Q: The target is a bacterial phosphoribosyltransferase domain-containing protein, with this sequence: MLLPVSVTSCGFYHPYWYQGERNPHNDELSRQMMDFKDEDNRNHQRAINRFSELAIDKVGRLVIRGGGGRFVESPFSIAIVPSHTSGRISPALIEVAERVVRTYRRGNVDCCLERTRTVPSAHREGGDRSISGHMSTIRVKGGNLRGRNVLLLDDVKTTGGSLSACFYLLESAGAGVTIPLSLLETATYEE

The starting minibinder is: MYKEYYKRKFKENGLEFSDELYEKLEKLFPPPGKLSKEDLKDAYYFLKEFYGVTWKQFKRIYDL

Co-folded model of the target and the binder:
């Protein structure tokens, strides 16, 4: 049984619609994420700029647990979670990753995760069975990672099914320290 | 009444269409051509968030 992994993020995603009603918490950053996901949007590039700034700031502050220092001070790769719908790597996420490695020169972008089967569109990442399901549709190409540290990048974490699946696949492929990062994490509203 | 309109527009855009989707559109929004500016904003985010519709596809669905 595979458990969801802990994911760090640069902020919260507040959907426009929540439980059948307009969400009063929806904010500009959340709308910018929708622009980020839609290359046809006139504000697409501005969203890339904004999330690149957030990602660069967050990544520079990541530490390796157990006194290993700052993550960016050792060699690392950025791996990107493939799209549920297209099975392709988002060009917007690639651009964010490219800007991160231009800032932190020990990094490289390594699009080693690919989806081998197209899956139906999903509005949320699912639970435990979803992790195994996602793992069955994704592979790590390029062979063993040989202990390479990995920043595992995604745009929005809802339940973390895809992100957790990619984490386990990278670990099985020989990754060293793998840090999962989503640009935003979907907010929850408990009383 | 507007089911065939939406079925055609979704097909023209390569989008999947279902009775469930139509029932939600009919329940939440006025008929095509009758949406206010605010209705269009609400519909855009509904279709984008739940069905992955892009801005260009949305414009074609509603002839914008």
């Amino acid at each position: 049984m595979l458990l969801p992994v802990s994911v760090t993020s640069c902020g919260f995603y507040h959907p426009y619609w929540y439980q059948g009603e307009r969400n009063p918490h929806n904010d500009e950053l959340s709308r910018q994420m929708m622009d980020f996901k839609d290359e046809d949007n006139r504000n697409h590039q501005r969203a890339i700029n904004r999330f690149s700034e957030l990602a660069i700031d967050k990544v520079g502050r990541l530490v390796i647990r157990g006194g290993g220092g700052r993550f960016v001070e050792s060699p690392f790769s950025i791996a990107i979670v493939p799209s549920h719908t297209s099975g392709r790597i988002s060009p917007a996420l690639i651009e964010v990753a490219e800007r991160v490695v231009r800032t932190y020169r020990r990094g490289n972008v390594d699009c080693c995760l690919e989806r081998t089967r197209t899956v139906p569109s999903a509005h949320r990442e699912g639970g435990d069975r979803s992790i195994s399901g996602h793992m069955s549709t994704i592979r790590v190409k390029g062979g063993n990672l040989r202990g390479r540290n990995v920043l595992l990048l995604d745009d929005v974490k809802t339940t973390g099914g895809s992100l957790s699946a990619c984490f386990y696949l990278l670990e099985s492929a020989g990754a060293g320290v793998t840090i999962p990062l989503s640009l935003l994490e979907t907010a929850t509203y408990e009383e | 009444m507007y089911k065939e309109y939406y079925k055609r527009k979704f097909k023209e855009n390569g989008l999947e269409f279902s009775d469930e989707l139509y029932e939600k559109l009919e329940k939440l929004f006025p008929p095509p051509g009758k949406l206010s500016k605010e209705d269009l904003k609400d519909a855009y985010y509904f279709l984008k968030e739940f069905y992955g519709v892009t801005w260009k596809q949305f414009k074609r669905i509603y002839d914008l």

All structures and changes in binding here are predictions, not measurements.

What happens with glutamate in place of Lys56, which lies in binder helix 4 against the target's Asp40?

A: The mutant is predicted to bind worse, so the starting design remains the parent. No reliable pose emerges, but two neighbouring acids would probably repel.

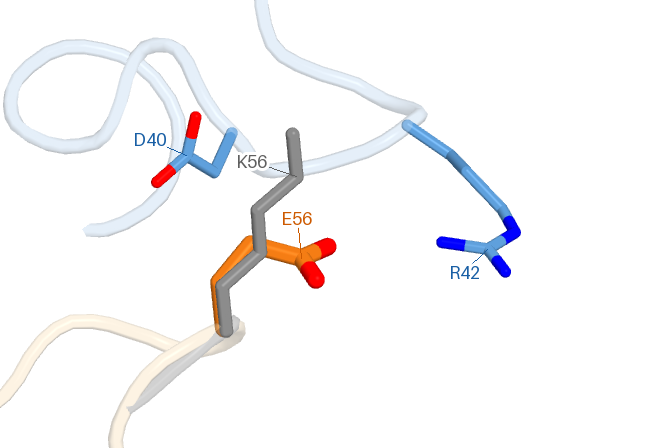
Glutamate (orange) in place of Lys56 (gray), overlaid on the parent's pose, with target Asp40 and Arg42 in blue. In every panel, a dashed line is a polar contact in that particular model; some don't hold up in repeat predictions, and the text doesn't count them.

Q: And leucine in place of Trp55, whose backbone hydrogen-bonds to target Asp38?

A: Computed binding goes down. The mutant's placement is uncertain, and the old contact offers no explanation, since leucine has the same backbone.

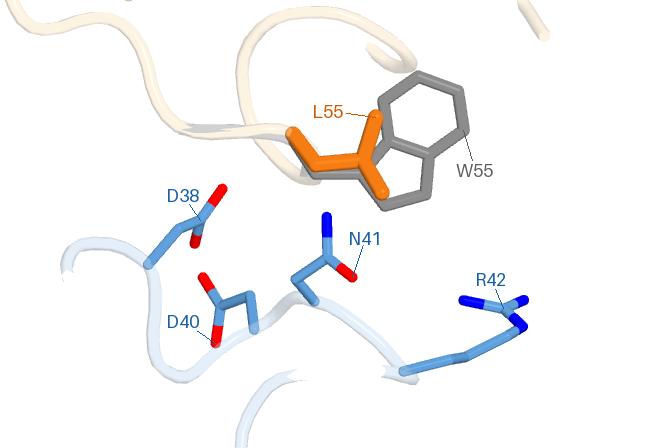
Leucine in place of Trp55, overlaid near target Asp38, Asp40 and Asn41.

Q: In binder helix 3, Asp42 hydrogen-bonds to the target's Tyr16, touches its Trp17 with a backbone hydrogen bond, and forms a salt bridge with its Arg22. What about tryptophan in place of Asp42?

A: That is expected to reduce affinity. There is no dependable pose, though a bulky, neutral ring could not keep the salt bridge.

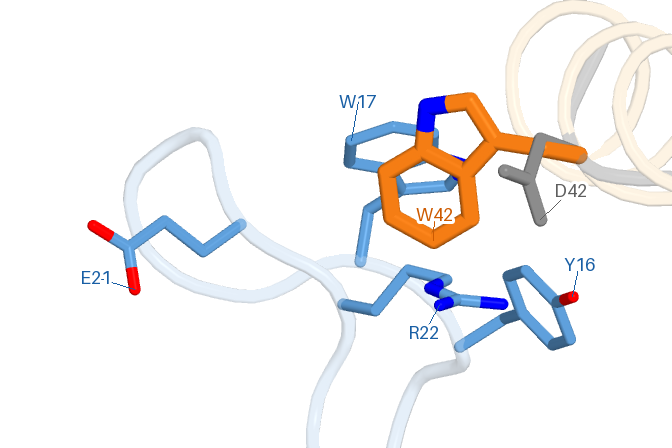
Tryptophan in place of Asp42, overlaid near target Tyr16, Trp17 and Arg22.

Q: What does isoleucine in place of Lys48 do? This helix 3 lysine touches target Met34 and pairs with target Asp38.

A: Computed binding is about unchanged, and the parent stays. Isoleucine keeps the Met34 contact, and its hydrophobic surface may offset the lost salt bridge.

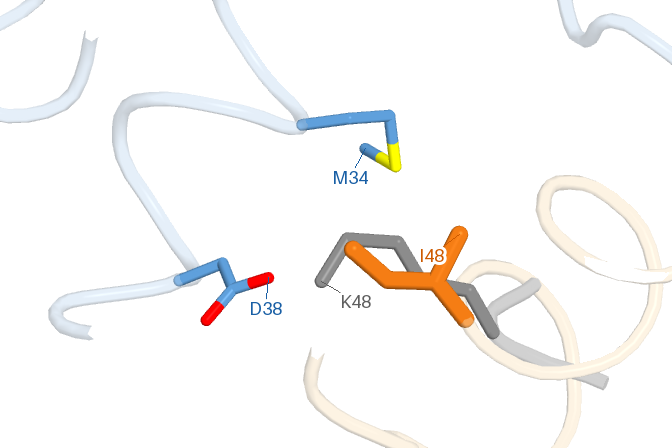
Isoleucine in place of Lys48, with target Met34 and Asp38.

Q: How about lysine in place of Leu28, a helix 2 residue with no lasting target contact?

A: This mutant is predicted to bind better and becomes the parent. The long, amine-tipped side chain hydrogen-bonds to the backbone of target Gly20, probably adding an anchor on that loop.

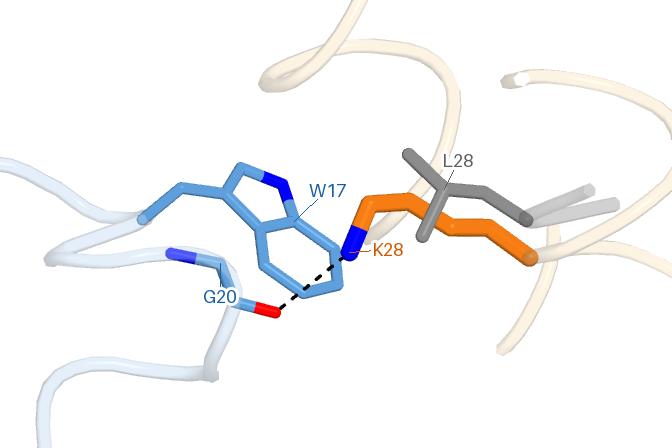
Lysine in place of Leu28, with target Trp17 and Gly20.

Q: And phenylalanine in place of Tyr45, which reaches from helix 3 to the target's Tyr16, Arg31 and Met34?

A: Computed binding goes down sharply, with no trustworthy pose. Only the hydroxyl is removed, so it appears important, although the parent's contacts do not show why.

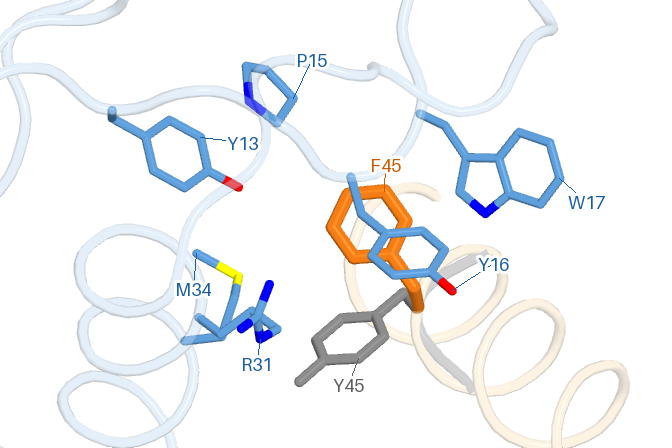
Phenylalanine in place of Tyr45, overlaid near target Tyr16, Arg31 and Met34.

Q: Binder Glu49, in helix 3, touches the target's Pro15 and Tyr16 and hydrogen-bonds to its backbone at Tyr16 and Trp17. What about glutamine in place of Glu49?

A: Predicted affinity holds roughly steady, and the edit is not kept. Glutamine retains both hydrogen bonds and touches Trp17, while binder Glu38 gains a salt bridge to target Arg22. An amide seems adequate in this parent.

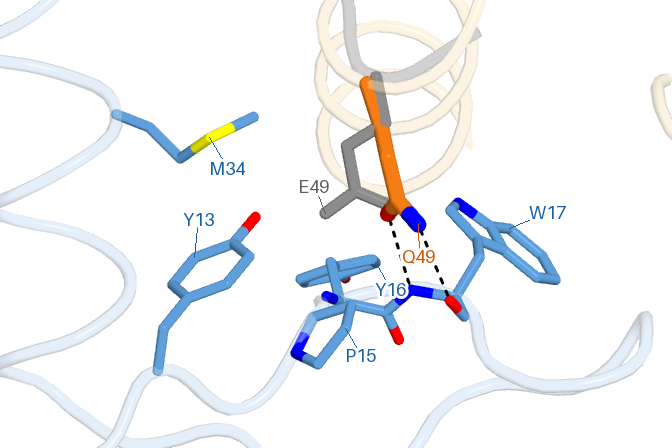
Glutamine in place of Glu49, with target Pro15, Tyr16 and Trp17.

Q: What about glutamine in place of Tyr45, the ring against target Tyr16, Arg31 and Met34?

A: The mutant is predicted to bind far worse. It cannot be placed reliably, but a polar tip presumably cannot substitute for the whole phenol ring.

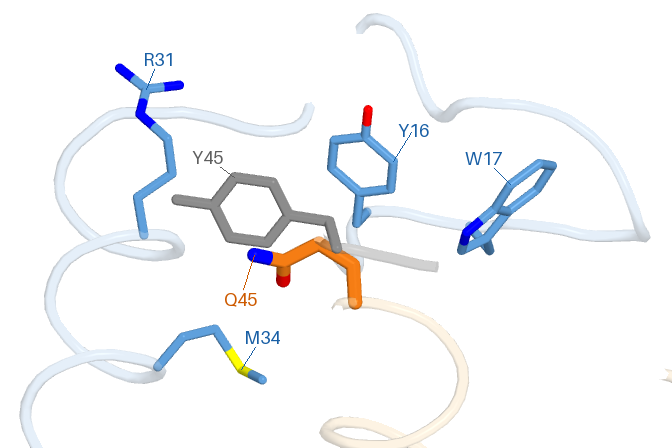
Glutamine in place of Tyr45, with target Tyr16, Arg31 and Met34.

Q: And leucine in place of Lys48, the partner of target Met34 and Asp38?

A: This is expected to enhance affinity and is carried forward. Leucine rests against both residues. Binder Thr54 and Trp55 now touch target Asp40, with Thr54 also hydrogen-bonding to it. Since isoleucine brings no gain, shape probably matters alongside hydrophobicity.

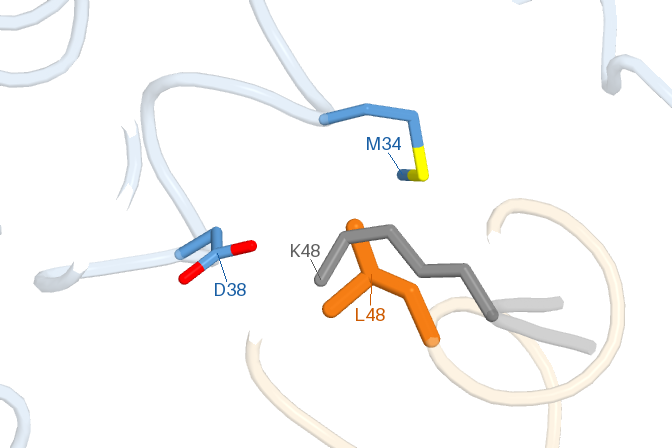
Leucine in place of Lys48, with target Met34 and Asp38.

Q: What follows from lysine in place of Asp42, which engages target Tyr16, Trp17 and Arg22?

A: Computed binding goes down steeply. Lysine still touches both aromatics and keeps the backbone bond to Trp17, but loses the Tyr16 hydrogen bond and the salt bridge. Arg22 likely repels its positive charge.

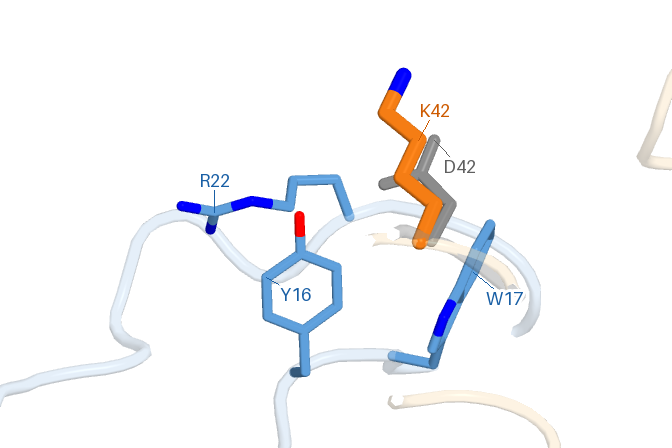
Lysine in place of Asp42, with target Tyr16, Trp17 and Arg22.

Q: In this parent, binder Glu49 touches and hydrogen-bonds to target Tyr13. How does glutamine in place of Glu49 fare here?

A: It is predicted to bind far worse, and no clear pose emerges. The glutamate has different contacts in this parent, which may make it harder to replace.

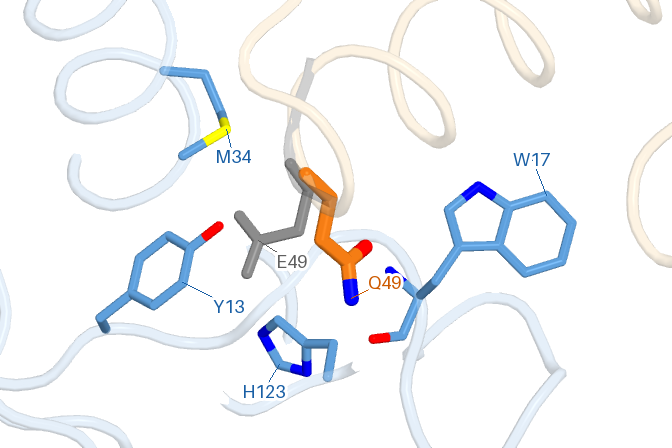
Glutamine in place of Glu49, overlaid near target Tyr13 and Trp17.

Q: What about aspartate in place of Leu48, which lies against target Met34 and Asp38?

A: That is expected to reduce affinity greatly. The pose is uncertain, but an acid would probably suit neither nonpolar Met34 nor negatively charged Asp38.

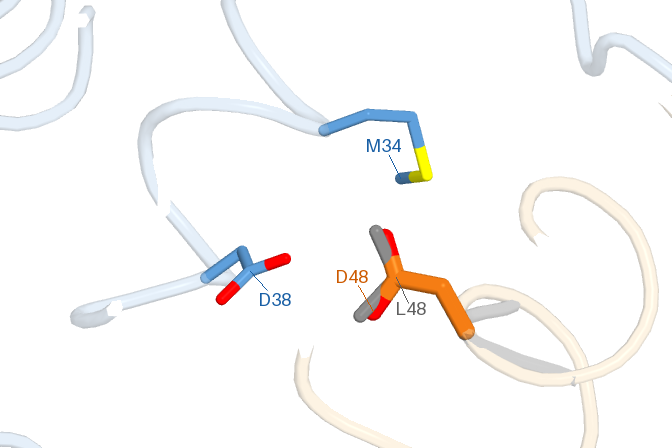
Aspartate in place of Leu48, overlaid near target Met34 and Asp38.

Q: And asparagine in place of Leu48, at those same contacts?

A: Computed binding again goes far down. Asparagine touches only Met34. Binder Lys28 gains contact with target Trp17, but binder Tyr44 loses its hydrogen bonds to target Asp38 and Asn41, and binder Thr54 leaves Asp38. A short polar group seems to support this patch poorly, even uncharged.

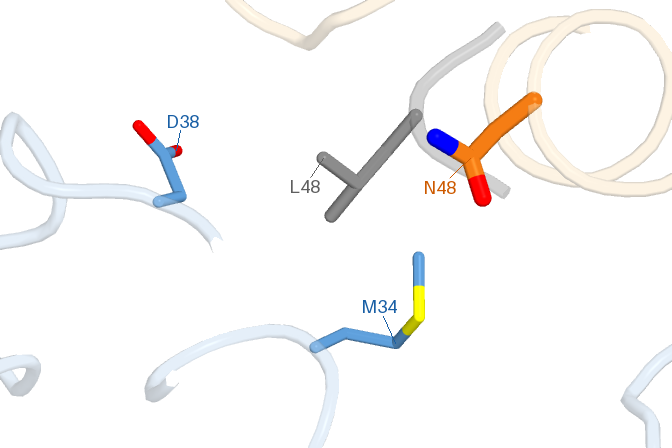
Asparagine in place of Leu48, with target Met34 and Asp38.

Q: What does valine in place of Trp55 do? The tryptophan now touches target Asp40, besides its backbone bond to target Asp38.

A: The mutant is predicted to bind better and becomes the parent. Valine keeps the backbone bond and touches target Asn41, while binder Lys56 gains a salt bridge to Asp40. However, binder Tyr44 loses its bonds to Asp38 and Asn41, and binder Leu48 leaves Asp38. Compact, beta-branched valine may fit this loop better than leucine, though those edits have different parents.

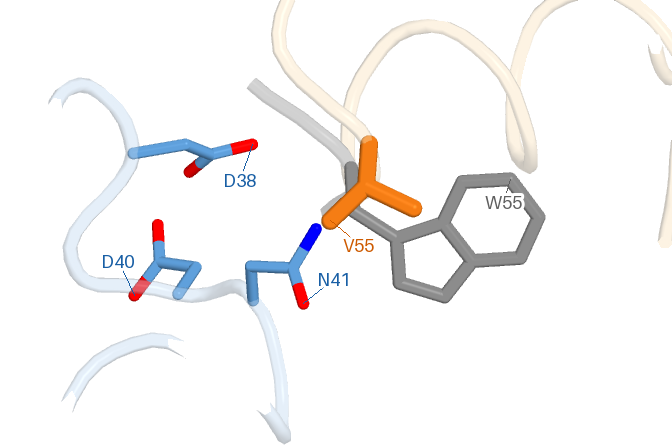
Valine in place of Trp55, with target Asp38, Asp40 and Asn41.

Q: How about isoleucine in place of Tyr45, still against target Tyr16, Arg31 and Met34?

A: It is expected to reduce affinity severely, leaving no convincing pose. Together with phenylalanine and glutamine, this suggests the site needs both ring and hydroxyl.

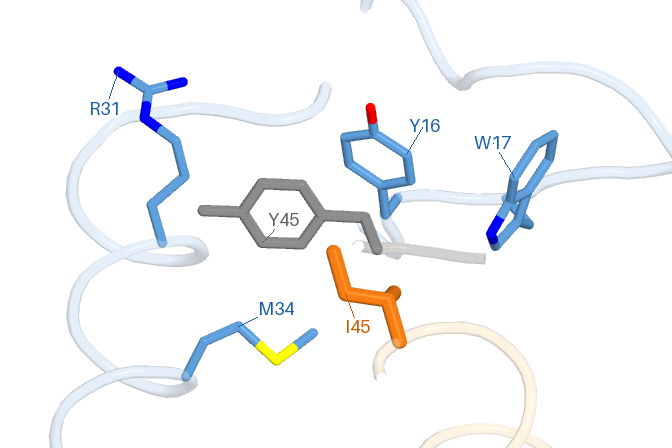
Isoleucine in place of Tyr45, with target Tyr16, Arg31 and Met34.

Q: Binder Glu49 now touches the target's Pro15 and Tyr16, and hydrogen-bonds to its Tyr13 and the backbone of Tyr16 and Trp17. What about glutamine in place of Glu49 in this parent?

A: Computed binding goes down markedly. The pose shifts, and glutamine merely touches Trp17. Binder Glu38 loses its salt bridge to target Arg22, and binder Lys41 leaves target Tyr16. A carboxylate, accepting hydrogen bonds at both oxygens, may hold this loop more dependably.

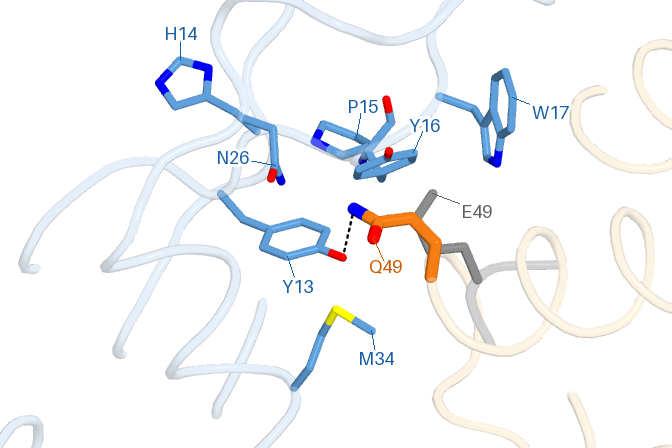
Glutamine in place of Glu49, with target Tyr13, Pro15, Tyr16 and Trp17.

Q: And methionine in place of Asp42, with its bonds to target Tyr16, Trp17 and Arg22?

A: This mutant is predicted to bind much worse, and its placement is unresolved. Like tryptophan and lysine, methionine lacks the small acidic group that Tyr16 and Arg22 appear to favor.

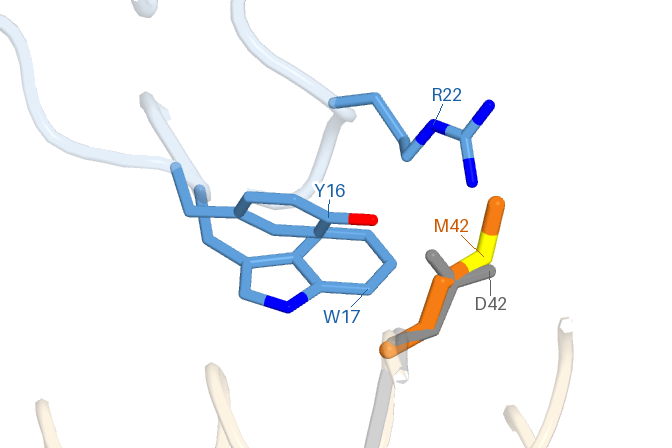
Methionine in place of Asp42, overlaid near target Tyr16, Trp17 and Arg22.

Q: What about lysine in place of Gln57, which sits in helix 4 without consistently touching the target?

A: That is expected to enhance affinity, and it is kept. Lysine makes no lasting contact either. Binder Tyr44 regains its bonds to target Asp38 and Asn41, and binder Leu48 touches Asp38 again, while binder Lys56 loses its salt bridge to target Asp40. The effect seems indirect, perhaps through attraction to this acidic loop.

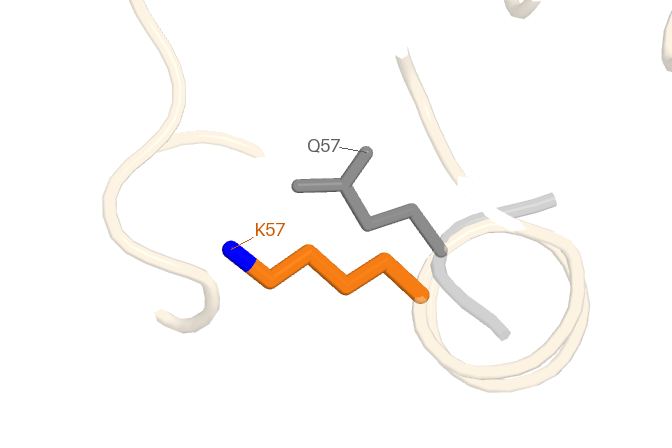
Lysine in place of Gln57, with no target residue close enough to draw.

Q: Which design is best overall?

A: The one with lysine in place of Leu28, leucine in place of Lys48, valine in place of Trp55 and lysine in place of Gln57. It is predicted to bind far better than the start, with a confidently modelled interface: MYKEYYKRKFKENGLEFSDELYEKLEKKFPPPGKLSKEDLKDAYYFLLEFYGVTVKKFKRIYDL

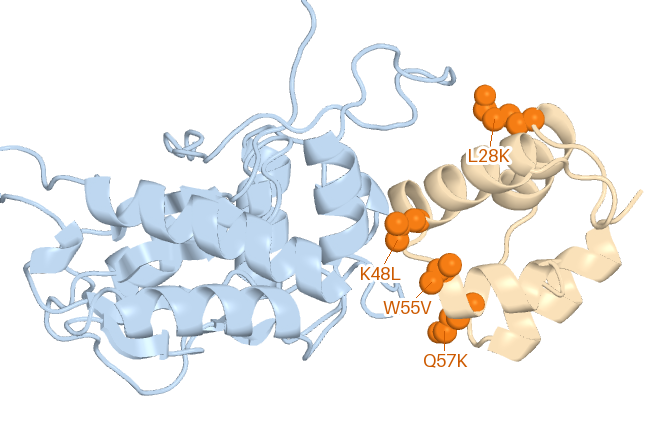
The final complex, with the target pale blue, the binder pale orange and the changed side chains as orange spheres.

Q: What does this target want from a binder?

A: The predictions favor an interface built on binder helix 3. It offers a small acid, Asp42, to target Tyr16 and Arg22, and a hydroxyl-bearing ring, Tyr45, to target Tyr16, Arg31 and Met34. Its Glu49 carboxylate bonds to target Tyr13 and the nearby backbone, and its hydrophobic Leu48 covers target Met34 and Asp38. Binder Phe29, Phe46 and Phe50 surround target Trp17, though no mutant tests them.

At the edges, the predictions favor binder Lys28 reaching target Gly20, and binder Tyr44, Thr54, compact Val55 and Lys56 along the target loop from Asp38 to Asn41, with binder Lys57 adding positive charge.

On the binder, they disfavor acids at 48 or 56, asparagine at 48, leucine at 55, and every tested replacement for Asp42 or Tyr45. Glutamine at 49 is neutral in one parent and very costly in later ones, so a tolerated edit needs checking again whenever the parent changes.